Client: The target is odorant binding protein OBP17 from Cecidomyiini: MNGMKGLLIFAVLLNCFNGIYSSLSVEELTQMMTSFRVQCQAQTGASDDLIDGINVGQFPRDQNLMCYINCLLTMMRMIRKGKFNSELAVKNINMFLPEFMREEWLRGVAACKDHGEDIVDQCERIYSKIECFSRNNEHFIFP
The starting binder is a nanobody, numbered sequentially along its chain: EVQLVESGGGLVQAGGSLRLSCVASGIDISDDMMAWYRQPPGNERDWVATIVDDFTFEADSVKGRFTVSRDNAKNTLYLQMNSLEPEDTATYYCWDFDNDIWGQGTLVTVSS

Structure prediction before any mutation:
Amino acid sequence: MNGMKGLLIFAVLLNCFNGIYSSLSVEELTQMMTSFRVQCQAQTGASDDLIDGINVGQFPRDQNLMCYINCLLTMMRMIRKGKFNSELAVKNINMFLPEFMREEWLRGVAACKDHGEDIVDQCERIYSKIECFSRNNEHFIFP
Amino acid sequence: EVQLVESGGGLVQAGGSLRLSCVASGIDISDDMMAWYRQPPGNERDWVATIVDDFTFEADSVKGRFTVSRDNAKNTLYLQMNSLEPEDTATYYCWDFDNDIWGQGTLVTVSS
């Protein structure tokens, strides 16, 4: 399964439900998400197979994959200055996700924001939060 | 008290260049995701470029011609616009995503 399908599904969902809302268009969101994936893969070396596996529940402890997730969340403004920022995450969810997904995703943030805080390595710490989030969210789609 | 102020717009002939500035006051934009948007006359607002950390992204319509950058010492976002075309005529706005603040815009008119 190609990670580009996750990006396309995400963009289509935003387009279908945000006709009267959003300071970002579906086109600009799609371009940004595609660019974020390309740049974070180049920076970290994470393979397409590892990234695509996340959307089917596979969370191996591969350092390249873990740092890819960290890079992606930083560019999505969920991490700021190396730390998960729940305030920005809530803002992103309310601003960009379709309404039917928001409540579930907001609950996921609340459940997982403090998960893994004792982990020293930043990539591992962020990865543990995303794994927590995936288990607390039935509509988890990762770009 | 918190504001973004764009400047540098004006009238330019096709093929020319302009550099837009967006000066922030009341906030530090160094760690923020910042963007340029434009609104052509009578049309919807279009994304132009985004900068976050050391990464930049440009819309396909301006890639290779426009460059977004910032100077953290001056708390200023820039848009260098080269090889301007009449379809680049628009009011250009800067936006701070992290704080959800828009500037008032600066008009760019490209004559053929």
Where is the site?

Consultant: It is mostly helical, including target E27 to Q39, T74 to M76 and L88 to F96, with R77 and R80 in a loop. Every structure and ranking here comes from computer prediction rather than experiment. The start, our first incumbent, has no reliable pose.

Client: What does F97Y in CDR3 do?

Consultant: It ranks about the same and is not kept. With or without the added hydroxyl, the binder cannot be placed confidently, so there are no contacts to compare.

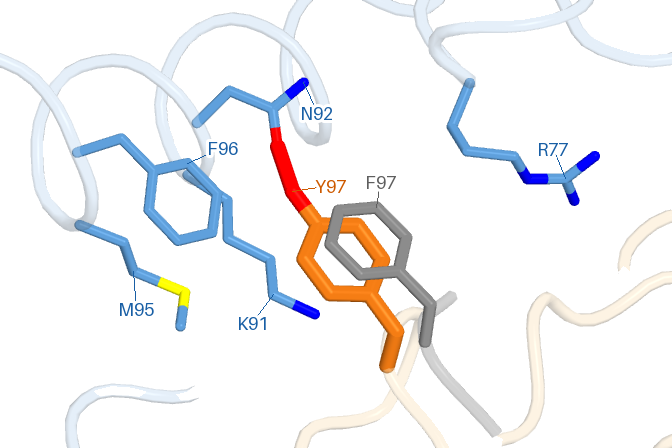
F97Y is shown near target R77, K91 and M95, with the old side chain gray, the new one orange and target residues blue. These views use one predicted model apiece and draw its polar contacts as dashes; the text follows the consensus of the predictions, so the two can differ.

Client: And F57R in CDR2?

Consultant: That ranks worse, so the start stays. A positive charge replaces an aromatic ring, but both poses are too uncertain to explain the drop.

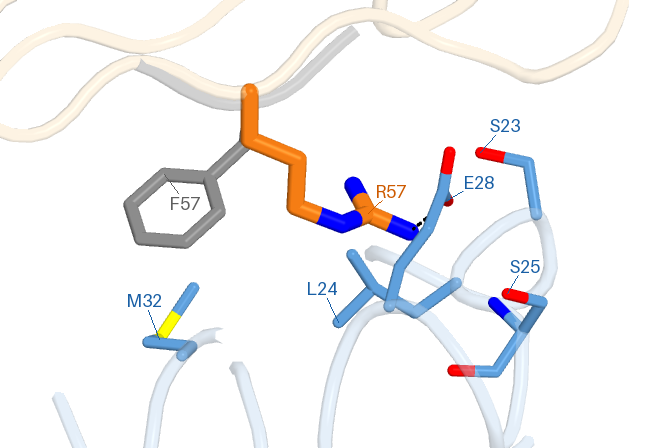
F57R is shown near target L24, E28 and M32, with the old binder laid onto the new pose.

Client: What about D32N in CDR1 with D100S in CDR3?

Consultant: The ranking is essentially unchanged, and neither edit is kept. Removing two negative charges leaves the pose unresolved.

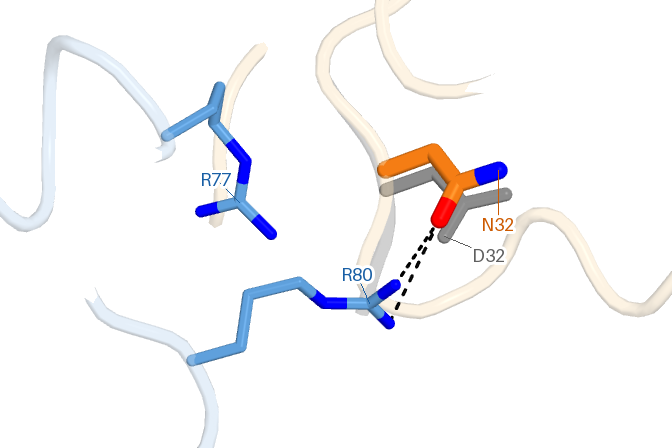
D32N is shown near target R77 and R80.

Client: And D32S alone?

Consultant: It too ranks level with the start, which remains the incumbent. Without a dependable pose, this says little about what the position needs.

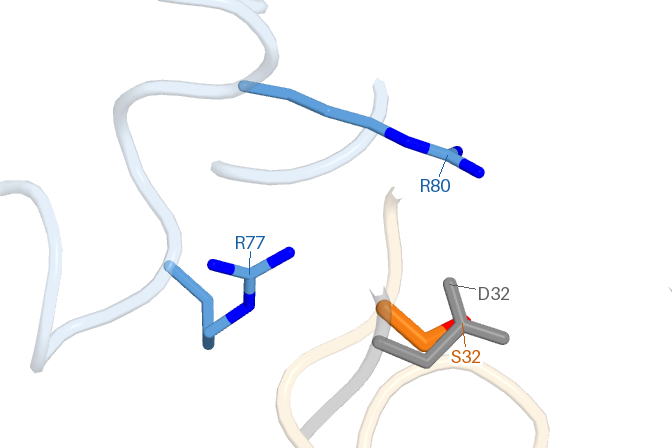
D32S is shown near target R77 and R80.

Client: How does D53L in CDR2 fare?

Consultant: It ranks better and becomes the incumbent. A credible pose appears, with the leucine grazing target T74 and R77. So light a contact hardly explains the gain; perhaps a nonpolar side chain is easier to accommodate here than a carboxylate, which must shed water.

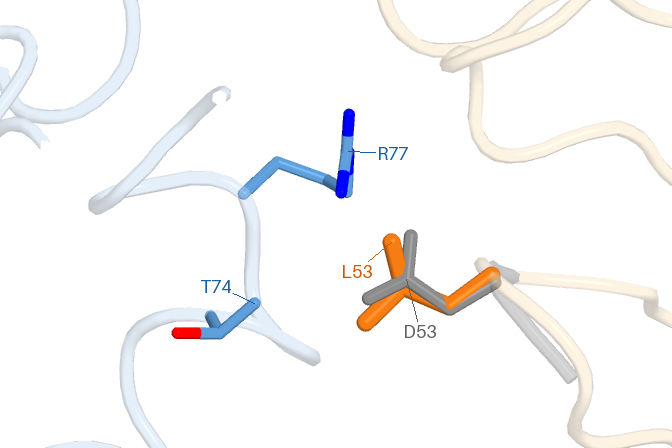
D53L is shown beside target T74 and R77.

Client: What happens with D31T in CDR1 and T50D in CDR2?

Consultant: The pair ranks far worse and is dropped. In the incumbent, binder D31 makes a backbone hydrogen bond to target R77, and binder T50 brushes target M32. The variant has no trustworthy pose. Losing one charge or putting another beside methionine could each be responsible.

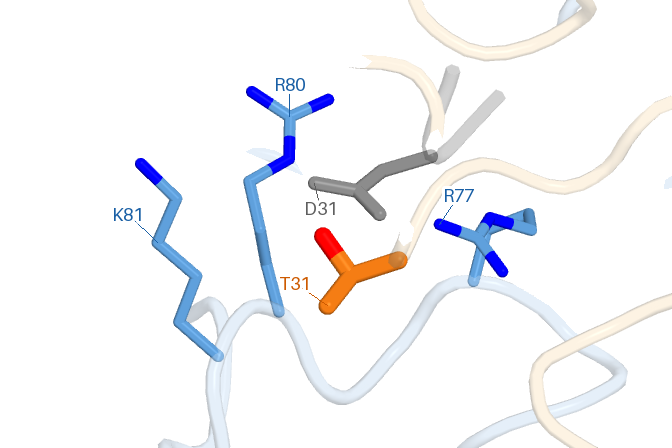
D31T is shown near target R77, R80 and K81.

Client: And F57S with F97D, in CDR2 and CDR3?

Consultant: This variant ranks much worse, so the incumbent stands. Binder F57 lies against target S35 and F36, while binder F97 rests on target R77 and M95 and makes a backbone hydrogen bond to K91. With both rings gone, the pose becomes uncertain. Lost packing is a likely cause, though the edits cannot be separated.

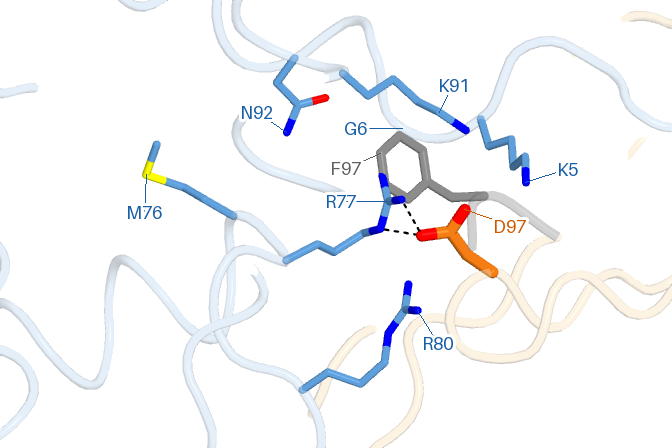
F97D is shown near target R77, R80 and K91.

Client: What does D31N do by itself?

Consultant: It ranks far worse and is discarded. The pose that held the hydrogen bond to target R77 is no longer dependable. Asparagine could make the same backbone bond and is nearly aspartate's size, so the missing negative charge may be what matters.

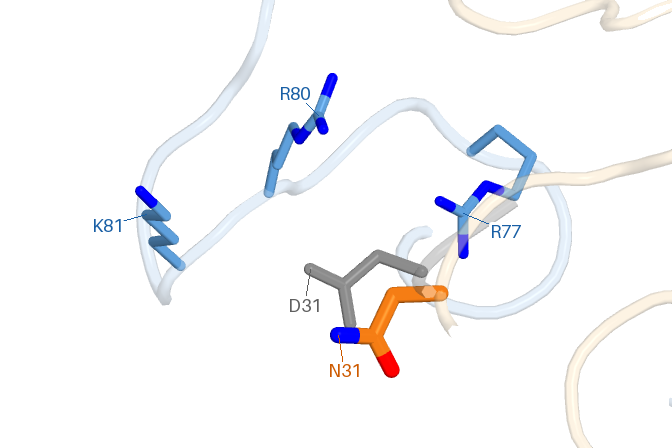
D31N is shown near target R77, R80 and K81.

Client: How about M33F in CDR1 with F57Y in CDR2?

Consultant: Together they rank better, and both carry forward. Binder F33 sits against target M32 and R77, as the methionine does, and binder Y57 keeps the ring on target S35 and F36. Elsewhere, binder V52 gains packing with target M75, and binder D98 with target R77. The interface may fit more snugly, but neither edit can take sole credit.

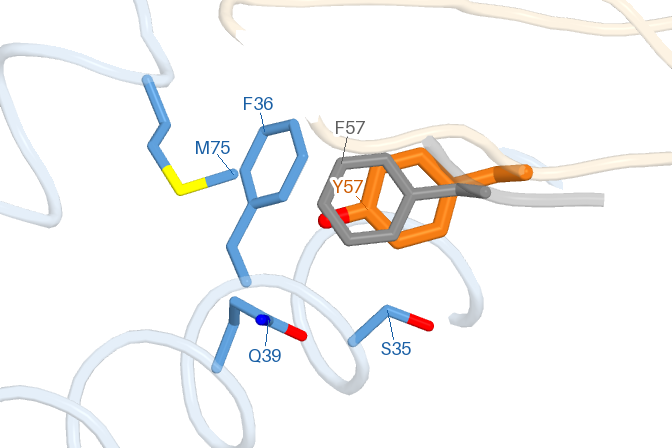
F57Y is shown beside target S35, F36, Q39 and M75.

Client: What comes of F97H and D98N in CDR3?

Consultant: They rank far worse and are left out. In the incumbent, binder F97 nestles among target R77, K91, M95 and F96, and binder D98 forms salt bridges with target R77 and R80. The variant cannot be placed reliably. Histidine is smaller and more polar, and asparagine cannot form salt bridges, so either edit could hurt.

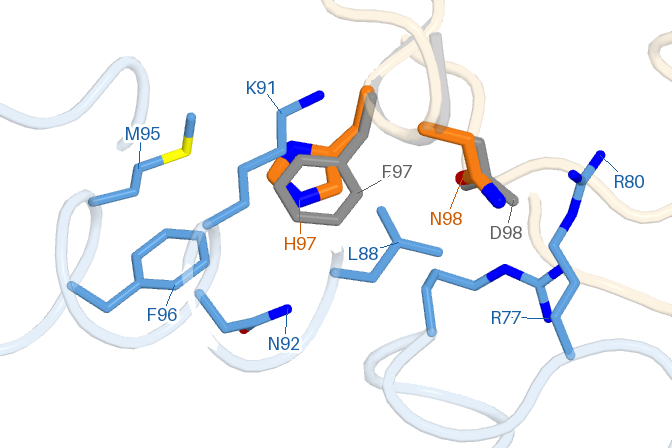
F97H and D98N are shown near target R77, R80 and M95, with the variant laid onto the earlier design's pose.

Client: And D54S with F55V in CDR2?

Consultant: This variant ranks far better and takes over as incumbent. Binder position 54 has no consistent contact before or after, and V55 meets target Q39 and M75 just as the phenylalanine does. The new contacts come from the framework: binder Y37 packs against and hydrogen bonds to target E28, and binder W47 meets target E27. A less bulky or less charged loop may let the nanobody settle differently.

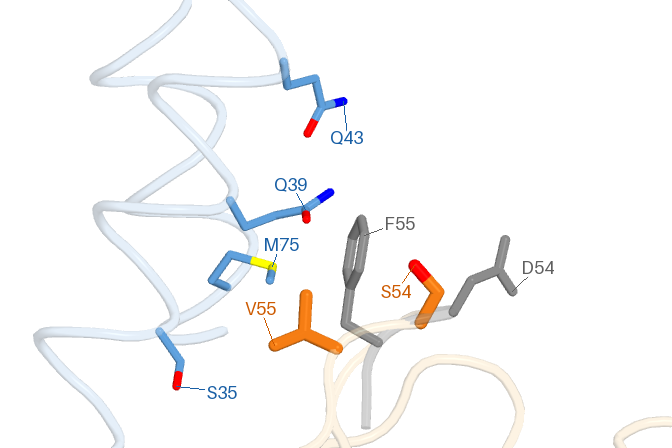
F55V and D54S are shown near target S35, Q39 and M75.

Client: What about V55Y in CDR2 with F97W in CDR3?

Consultant: The result ranks much worse, and the incumbent holds. Both larger residues keep their partners, and the tryptophan also reaches target L88. Binder Y37 gains a hydrogen bond to the backbone of target S23, and binder Y57 gains one to target Q39. However, Y37 loses its packing on target E28, and binder Y57 and K63 lose their contacts with target Q31. The extra bulk may shift the binder along that helix.

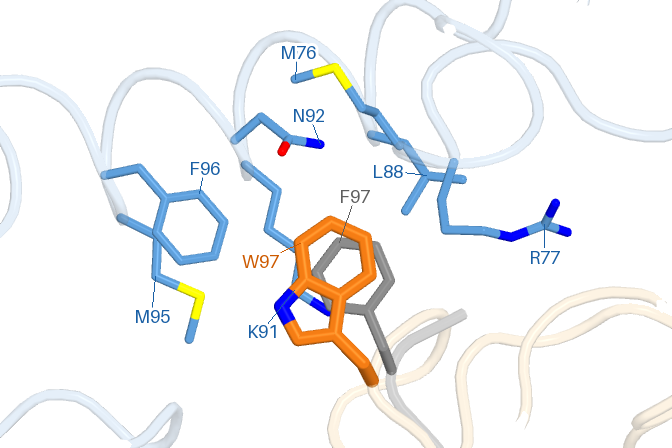
F97W is shown beside target R77, L88, K91 and M95.

Client: How do F97Y and D98P in CDR3 compare?

Consultant: They rank far worse than the incumbent and are set aside. The pose turns unreliable, leaving no support for binder F97's packing or D98's salt bridges. Proline removes the charge and constrains the backbone where both residues hydrogen bond to target K91. It is a plausible culprit, but the earlier F97Y tie, with no settled pose, cannot clear tyrosine.

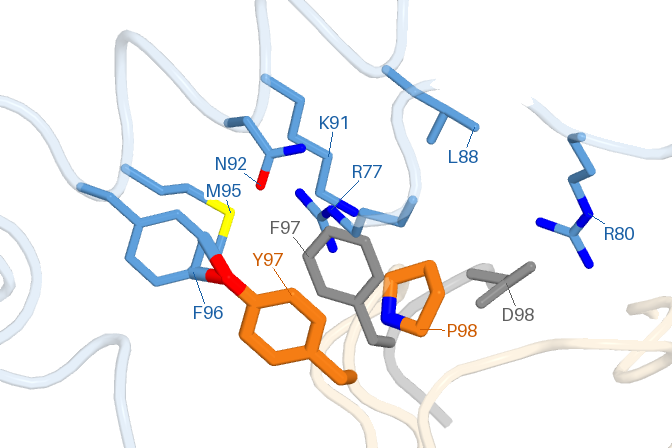
F97Y and D98P are shown near target R77, R80 and K91.

Client: And D28N in CDR1 with Y57S in CDR2?

Consultant: That pair ranks far worse, so neither carries forward. Binder position 28 has no lasting contact either way. Binder Y57 spans target Q31, M32, S35 and F36, whereas serine only meets Q31 and hydrogen bonds to S35. Binder V55 picks up packing on target S35 and F36, apparently without compensating. The lost ring is the likelier cause, though it is not isolated.

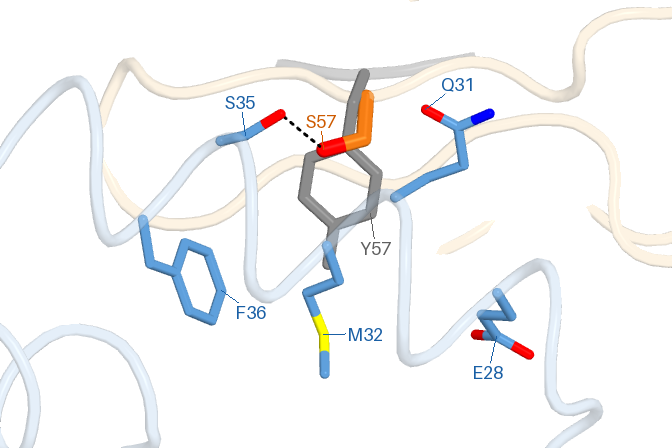
Y57S is shown beside target Q31, M32, S35 and F36.

Client: What does D31K in CDR1 do?

Consultant: It ranks much worse and is not adopted. Binder D31 only skims target R77 in the incumbent, yet with lysine no convincing pose remains. Together with the threonine and asparagine variants, this suggests that a negative charge helps near the target's arginines even without a salt bridge.

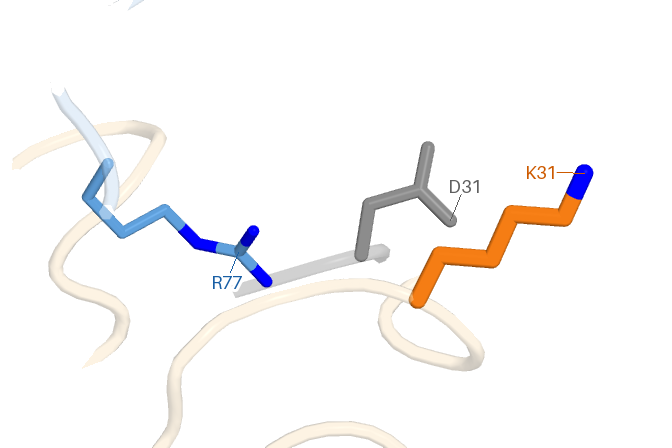
D31K is shown near target R77.

Client: And E58N in CDR2 with N99K in CDR3?

Consultant: They rank about even with the incumbent, which stays. Binder position 58 grazes target Q31 either way. Binder N99 lightly touches target K91, while the lysine brings a like charge near target R80, and binder K63 loses its hydrogen bond to target Q31. The contacts do not explain why this costs so little.

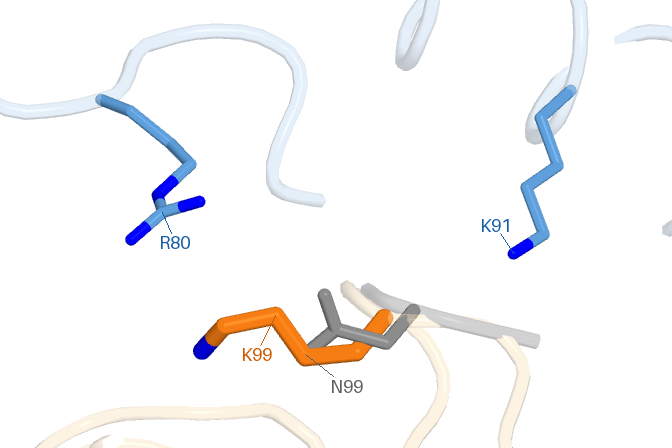
N99K is shown near target R80 and K91.

Client: Which design is best overall?

Consultant: The one carrying M33F, D53L, D54S, F55V and F57Y, which ranks far better than the start and has a confidently predicted interface: EVQLVESGGGLVQAGGSLRLSCVASGIDISDDFMAWYRQPPGNERDWVATIVLSVTYEADSVKGRFTVSRDNAKNTLYLQMNSLEPEDTATYYCWDFDNDIWGQGTLVTVSS

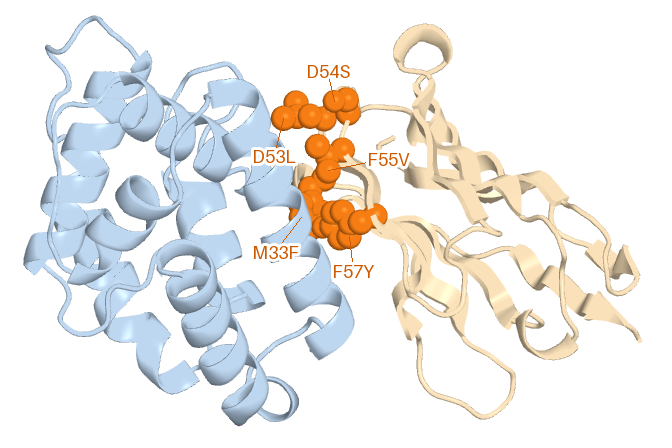
The whole final complex shows the target in pale blue, the binder in pale orange and side chains that differ from the start as orange spheres.

Client: So what does this target want from a binder?

Consultant: The predictions favor nonpolar packing flanked by negative charge. Aromatic side chains at binder 33 and 57 cover target M32 and F36, aliphatic ones at 52, 53 and 55 gather around target M75, and binder F97 and W95 meet target M95. Binder D32 forms a salt bridge with target R80, D98 pairs with both R77 and R80, and aspartate is favored at binder 31. Framework Y37, W47, D60 and K63 engage the helix bearing target E27, E28 and Q31.

The clearest thing to avoid is replacing binder D31. On the evidence of paired edits, the predictions also disfavor removing the charge at binder 98, losing the ring at 57, swapping out F97, and enlarging 55 and 97 together.